# Mutations in a helical minibinder against a Plasmodium elongation factor P domain protein

## Starting design

The starting design is a 71-residue minibinder that lays its third helix across the strands of its target, with the second helix also reaching the surface. The target is the translation elongation factor P/YeiP central domain-containing protein from Plasmodium, possibly represented here by a single domain.

Target sequence: MKSIMNCIMTMGHMQNYLRNTLIIFGNTNFVKLKRHISVLANELKSGNIFLHNDKYCEVTEQRQIKQGRLATTNMVKQMYEQITFIDLSTLKSSSVKFACQAKVEKIEPKKTNAQIQYTDKQKNVVVCLDENYEDIEVPMNIFGVAEEYLEPGMQVSIFKHEEKIVKVNLPSSVLAALRKK

Starting binder sequence: NDDDVEMDPGDREALVRRFVERPELSGRELMEQLYNIVRQKYSKRQAEVLAFRVASATRYRIRERRRAQQQ

Backbone model:
């Protein structure tokens, strides 16, 4: 039996691509720009963000794994791409295997610099002020364990994709504090 | 060291109470007005830090007032 799914580019992604490309409407933004691309799994590098099971995932490691050997020829029986990543909504590490030549949706979020103003505990968000003096509400779960170190005036970088908050980058001083015993 | 500056609590509260009555001010307008007031007594860097803190407290209080009014 042939392992067709491991080495063949999927045609299902073409249908999603066309749907996202052809949105033309009569509002002020009649063409929406796409901030994602389909790439091969082996093209993902540490720090890249991709969609997996409708979750934003940040790559921590990518490697090719060779599995199995034929006893008579000692040749590699199968290869796959193993991606180790952090689920950005939970900040927990996980991994996934992709067939060779599998395509994944890589996300290039938009970076915005901002300052923390205050927290809103009823909505469970951190209210930040961007460089244009507009409020940005960041869900508290995006901060994870750093929640207890947040202070008014703290400089952060906020990464957005299609109006969703994907991740934030904290100052190095806060990251150093998180590493202390 | 200028980032460790603190304003007299009474002065801070007086500014917050003054500006919560001006919810029509944009974030930029609020920051500019607070900076100009605070700059009269503090250095440029100190005034930037203190004005941001007062503005943030002011905007927090305006948000909480609006929430109470939606009941």
């Amino acid at each position: 039996m042939k392992s067709i799914m491991n080495c063949i580019m999927t045609m299902g992604h073409m249908q999603n691509y066309l749907r996202n490309t052809l949105i033309i409407f009569g509002n002020t933004n009649f063409v929406k720009l796409k901030r994602h691309i389909s790439v091969l799994a082996n093209e993902l590098k540490s720090g890249n963000i991709f969609l997996h099971n409708d979750k934003y995932c940040e790559v921590t490691e990518q490697r090719q794994i060779k599995q199995g050997r034929l006893a008579t020829t000692n040749m590699v029986k199968q290869m796959y791409e193993q991606i180790t990543f952090i689920d950005l909504s939970t900040l927990k590490s996980s991994s996934v295997k992709f067939a060779c030549q599998a395509k994944v949706e890589k996300i290039e979020p938009k970076k915005t610099n901002a300052q923390i103003q205050y927290t809103d505990k009823q909505k469970n968000v951190v209210v930040c002020l961007d460089e244009n003096y507009e409020d940005i509400e960041v869900p508290m779960n995006i901060f994870g364990v750093a929640e207890e170190y947040l202070e008014p005036g703290m400089q952060v970088s906020i990464f957005k994709h299609e109006e969703k908050i994907v991740k934030v980058n904290l100052p190095s001083s806060v990251l150093a504090a998180l590493r202390k015993k | 060291n200028d980032d460790d500056v603190e304003m007299d609590p009474g002065d801070r509260e007086a500014l917050v109470r003054r500006f919560v009555e001006r919810p029509e001010l944009s974030g930029r307008e609020l920051m500019e007005q607070l900076y100009n007031i605070v700059r009269q007594k503090y250095s440029k860097r100190q005034a930037e830090v203190l004005a941001f803190r007062v503005a943030s407290a002011t905007r927090y209080r305006i948000r909480e007032r609006r929430r109470a009014q939606q009941q």

Every residue numbered above 100 here belongs to the target, and the rest belong to the binder. On helix 3, Phe52 rests against target Gln115, Ile116, Gln117, Leu129 and Gly153. Ser56 meets Gln117, Arg59 forms a salt bridge with Asp135, and Tyr60 leans on Tyr118. Arg63 lies against Tyr118 and pairs with Asp120 and Glu137, close to the like-charged Lys123. Arg67 pairs with Asp120 and hydrogen bonds to Gln122. From helix 2, Arg28 contacts Tyr133.

All structures and binding outcomes are computed predictions, and none has been checked by experiment.

## Variant 1: Ser56 to Gln

For binding to the target, Ser56 to Gln is predicted to be very harmful. Serine sits against target Gln117, whereas the glutamine variant cannot be placed reliably. There may be too little room between helix and strand for the longer side chain. The starting design remains the working design.

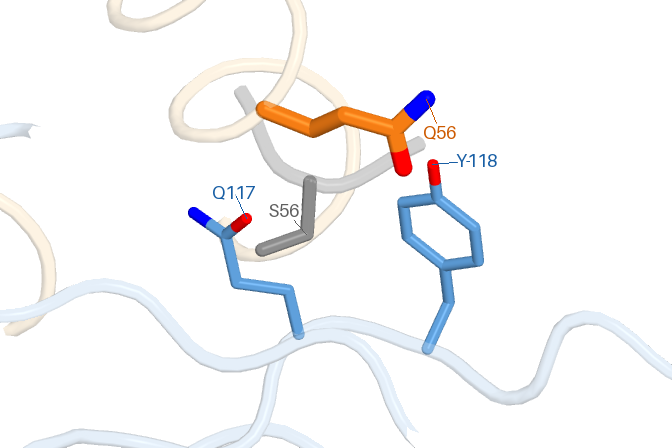
Ser56 to Gln beside target Gln117 and Tyr118, with the old side chain in gray, the new one in orange and target residues in blue. Dashes in these pictures mark polar contacts in a single prediction; some don't hold up in repeat predictions, and the text doesn't count them.

## Variant 2: Phe52 to Asn

The computed outcome for Phe52 to Asn, compared with the working design, is a large loss. The ring covers a broad patch that includes target Ile116 and Leu129, and without it no convincing complex forms. A small polar amide is probably a poor substitute for that nonpolar surface.

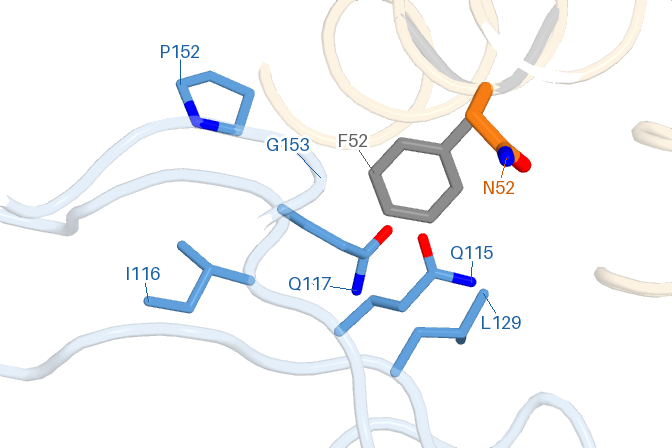
Phe52 to Asn, laid onto the earlier design's pose, near target Gln115, Ile116 and Leu129.

## Variant 3: Arg28 to Met

The Arg28 to Met variant shows essentially unchanged predicted binding. Both side chains lie against target Tyr133, which suggests that this contact relies on a flexible chain meeting the ring and has little need of a charge. The working design keeps arginine.

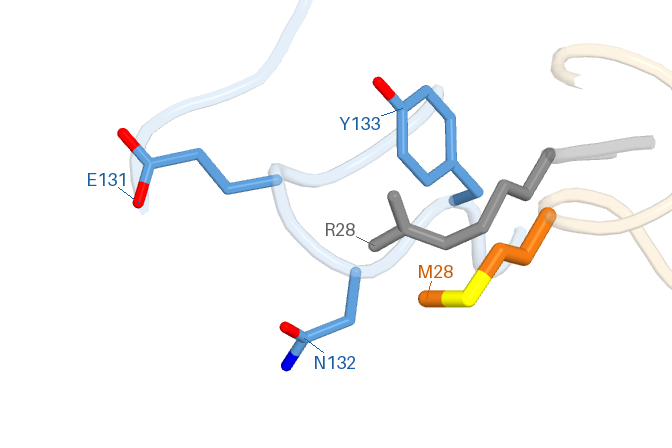
Arg28 to Met near target Glu131, Asn132 and Tyr133.

## Variant 4: Phe52 to Thr

Phe52 to Thr does severe harm to modelled binding. With the ring gone from the patch around target Leu129, the binder's position becomes uncertain. Threonine is likely too short to cover the patch, and its branched side chain is also less suited to a helix.

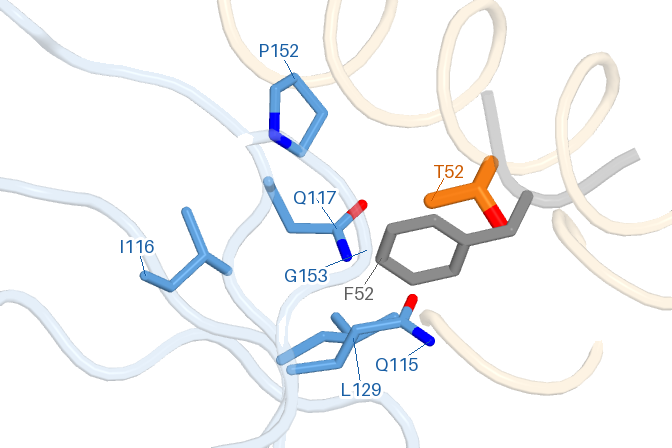
Phe52 to Thr facing target Ile116, Gln117, Leu129 and Gly153.

## Variant 5: Arg59 to Phe

Against the working design, the predicted result for Arg59 to Phe is a heavy loss. Arginine pairs with target Asp135, while the phenylalanine variant has no dependable bound arrangement. Losing the salt bridge and putting a rigid, nonpolar ring beside a carboxylate could both contribute.

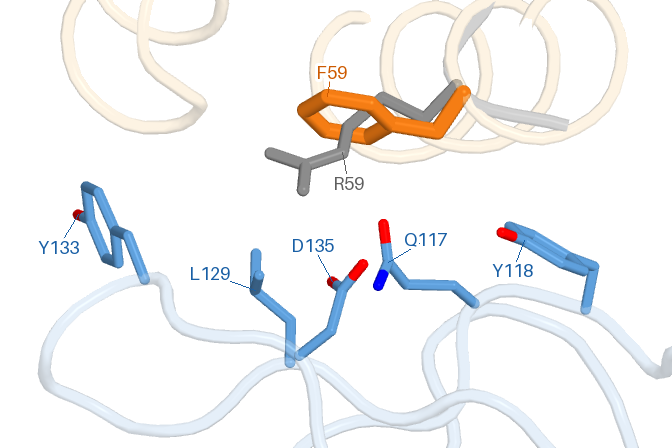
Arg59 to Phe, overlaid on the earlier design's pose, with target Gln117, Tyr118 and Asp135.

## Variant 6: Ser56 to Tyr

The Ser56 to Tyr variant shows poorer computed binding. Replacing the small side chain against target Gln117 again leaves the placement unresolved. Crowding is plausible, although size alone does not explain why tyrosine costs less than glutamine.

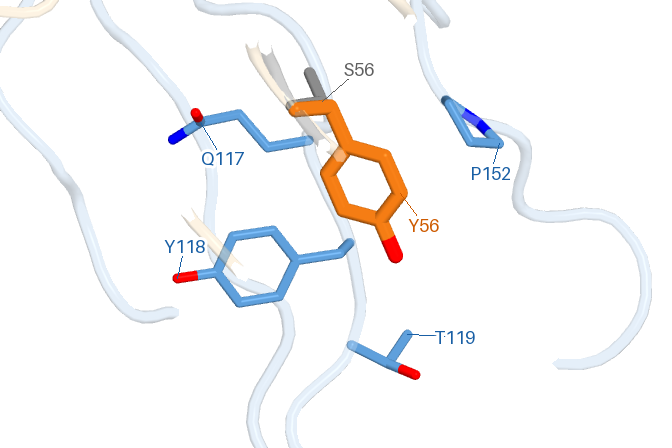
Ser56 to Tyr, set onto the earlier design's pose, near target Gln117, Tyr118, Thr119 and Pro152.

## Variant 7: Arg59 to Lys

For predicted binding, Arg59 to Lys is highly beneficial. Lysine retains the salt bridge to target Asp135 and adds a hydrogen bond to Gln117. Its compact ammonium group may fit between these partners better than arginine's broad, flat guanidinium. Together with the phenylalanine result, this suggests that both charge and shape matter here. Lys59 enters the working design.

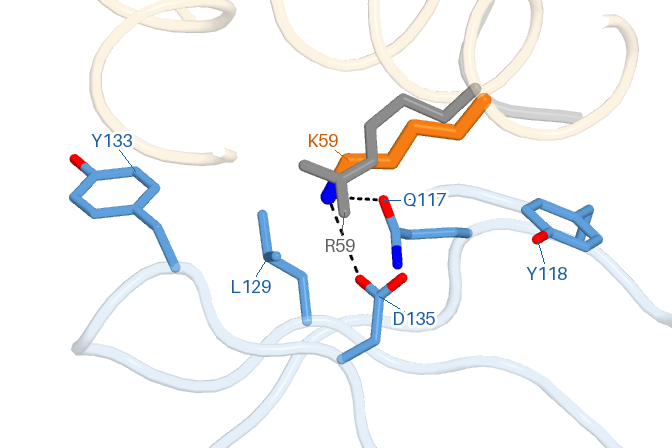
Arg59 to Lys with target Gln117, Leu129 and Asp135.

## Variant 8: Phe52 to Leu

The modelled outcome for Phe52 to Leu, relative to the working design with Lys59, is a large loss. The ring's contacts around target Ile116 and Leu129 give way to a complex too uncertain to interpret. Leucine is nonpolar and favors helices, so the missing property is probably the reach or flat face of the ring.

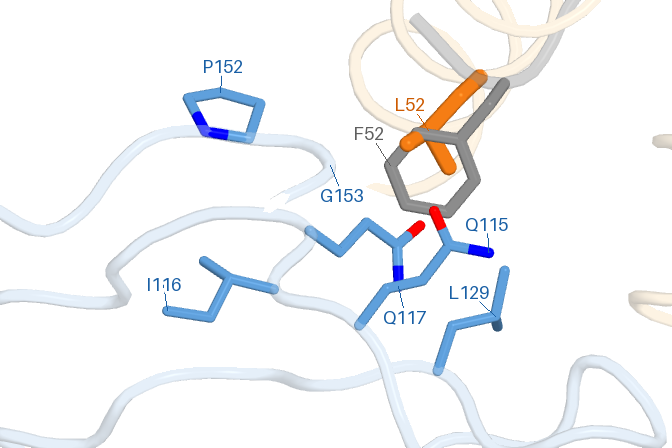
Phe52 to Leu beside target Gln115, Ile116, Leu129 and Gly153.

## Variant 9: Tyr60 to Val

The Tyr60 to Val variant shows much poorer predicted binding. The binder's tyrosine rests on target Tyr118, but the valine variant finds no well-defined position. Valine may be too short to replace the contact between the aromatic side chains, and the working design retains Tyr60.

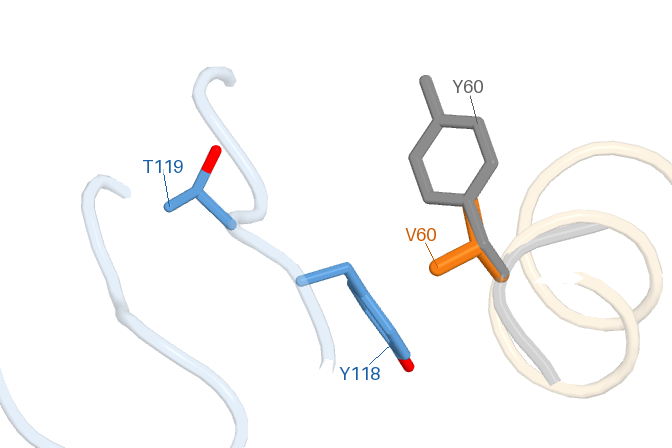
Tyr60 to Val, superimposed on the earlier design's pose, near target Tyr118 and Thr119.

## Variant 10: Arg67 to Tyr

Arg67 to Tyr is expected to harm binding. Tyrosine still touches target Gln122 and both contacts and hydrogen bonds to Asp120, but arginine's salt bridge to Asp120 and hydrogen bond to Gln122 are gone. Elsewhere, binder Arg63 gains a hydrogen bond to Tyr118, and binder Glu64 no longer brings its negative charge close to Asp120. These changes apparently fail to make up for the lost interactions, and Arg67 stays.

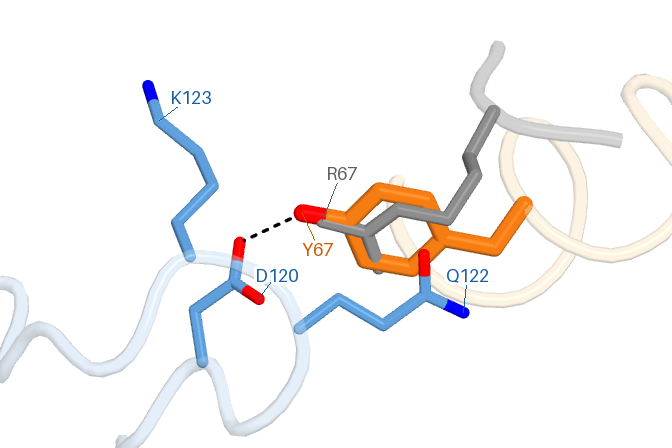
Arg67 to Tyr with target Asp120, Gln122 and Lys123.

## Variant 11: Glu64 to Met

With the working design as the point of comparison, the computed outcome for Glu64 to Met is a gain. Glutamate at this helix 3 position sits near the similarly negative target Asp120. Methionine is neutral and only grazes that residue, so relief of repulsion is a likelier explanation than new packing. Met64 is carried forward with Lys59.

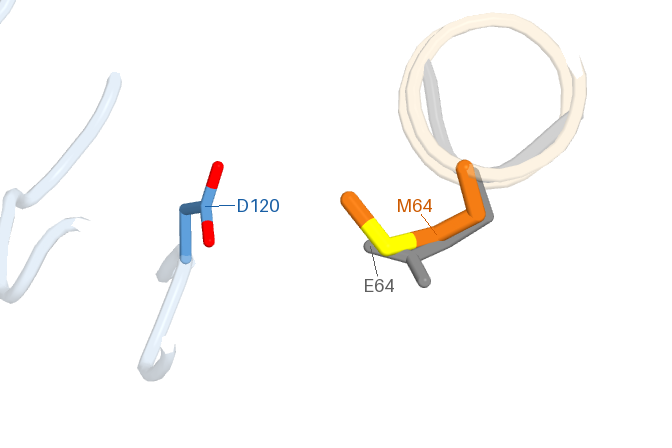
Glu64 to Met beside target Asp120.

## Variant 12: Gly27 to Phe

The Gly27 to Phe variant shows far weaker modelled binding. Glycine, on helix 2, makes only marginal contact with target Tyr133, and adding the ring leaves no trustworthy placement. The space beside Tyr133 may not accept such a bulky, nonpolar group.

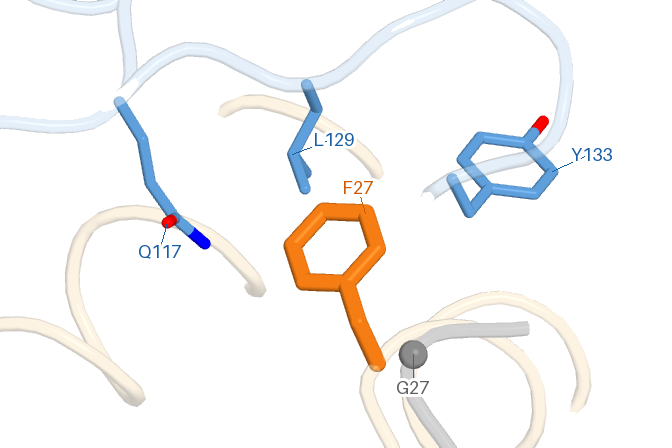
Gly27 to Phe near target Gln117, Leu129 and Tyr133.

## Variant 13: Gly27 to Asn

For binding to the target, Gly27 to Asn is predicted to be beneficial. Where glycine hardly reaches the surface, asparagine nestles against target Leu129 and Tyr133 and hydrogen bonds to Asp135 and the Tyr133 backbone. A modest polar side chain seems to fill the gap while engaging groups that phenylalanine cannot satisfy. Asn27 joins Lys59 and Met64 in the working design.

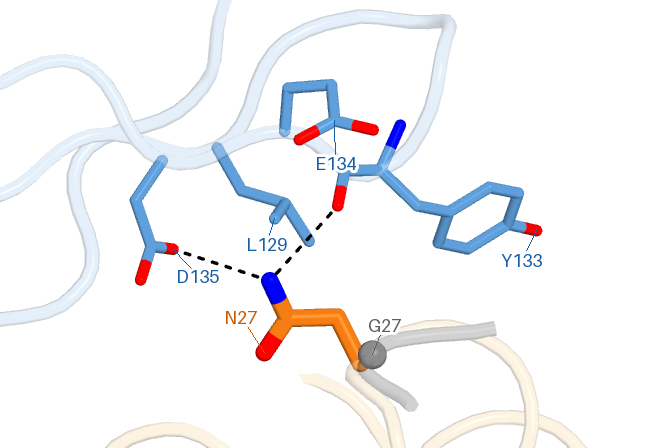
Gly27 to Asn with target Leu129, Tyr133, Glu134 and Asp135.

## Variant 14: Phe52 to Asn

The predicted outcome for Phe52 to Asn, now made in the updated working design, is again a steep loss. Removing the ring from the patch around target Ile116 and Leu129 leaves the binding mode undetermined. The mutations accepted elsewhere do not appear to compensate.

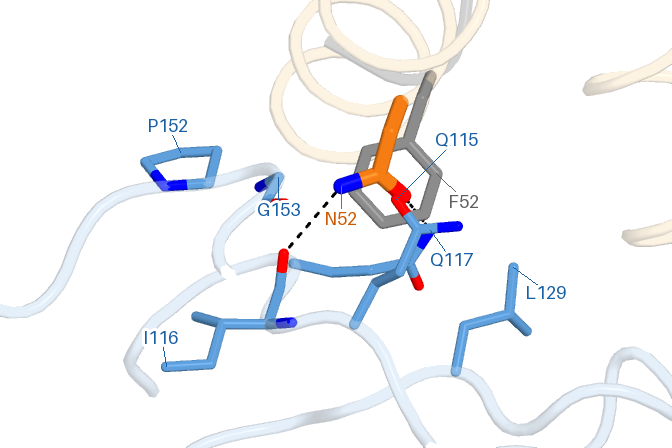
Phe52 to Asn facing target Gln115, Gln117, Leu129 and Gly153.

## Variant 15: Phe52 to Leu

The Phe52 to Leu variant of the same working design shows much poorer computed binding. This time the contacts can be read: leucine keeps target Gln115 and Gly153 but loses Ile116, Gln117 and Leu129. That partial coverage supports the idea that leucine, threonine and asparagine are all too small for the patch.

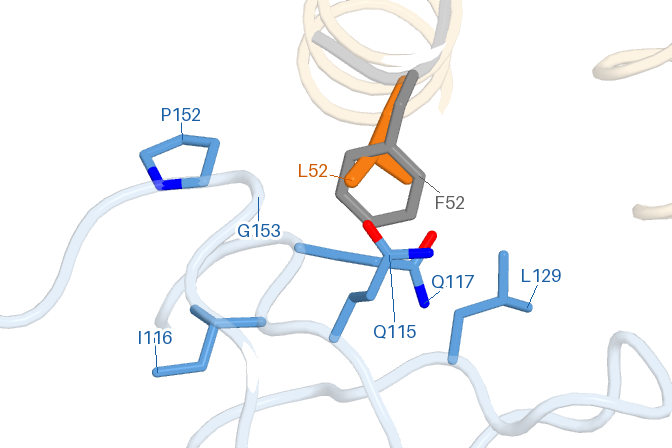
Phe52 to Leu among target Gln115, Ile116, Gln117, Leu129 and Gly153.

## The highest-ranked design

The best design in the series combines Gly27 to Asn, Arg59 to Lys and Glu64 to Met. Its predicted binding is far better than that of the starting design, and its interface is modelled with confidence.

Final binder sequence: NDDDVEMDPGDREALVRRFVERPELSNRELMEQLYNIVRQKYSKRQAEVLAFRVASATKYRIRMRRRAQQQ

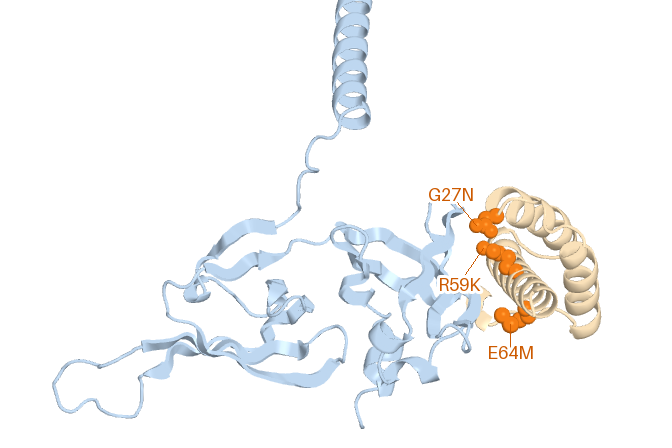
The whole final complex, with the target in pale blue, the binder in pale orange and the changed side chains Asn27, Lys59 and Met64 as orange spheres.

## What this target wants from a binder

The predictions favor a helix that presents aromatic side chains to the target's strands: Phe52 across the patch around Ile116 and Leu129, and Tyr60 on Tyr118. Every smaller replacement tried at these positions is very costly. Between them, position 56 does better with serine than with the larger glutamine or tyrosine.

They also favor positive charges opposite the target's acidic residues. Lysine is the best tested choice at 59, reaching both Asp135 and Gln117, and arginine suits 67, by Asp120 and Gln122. Arg63 pairs with Asp120 and Glu137, though no variant tests its importance. Neutral methionine is preferred to glutamate at 64.

On helix 2, the modelled interface benefits from a compact hydrogen-bonding side chain at 27. Arg28 and Met31 rest on target Tyr133, with methionine about as good as arginine at 28. The choices to avoid, by these predictions, are shrinking the rings at 52 and 60, adding bulk at 56 or a large ring at 27, trading the charges at 59 and 67 for aromatics, and placing an acid next to target Asp120.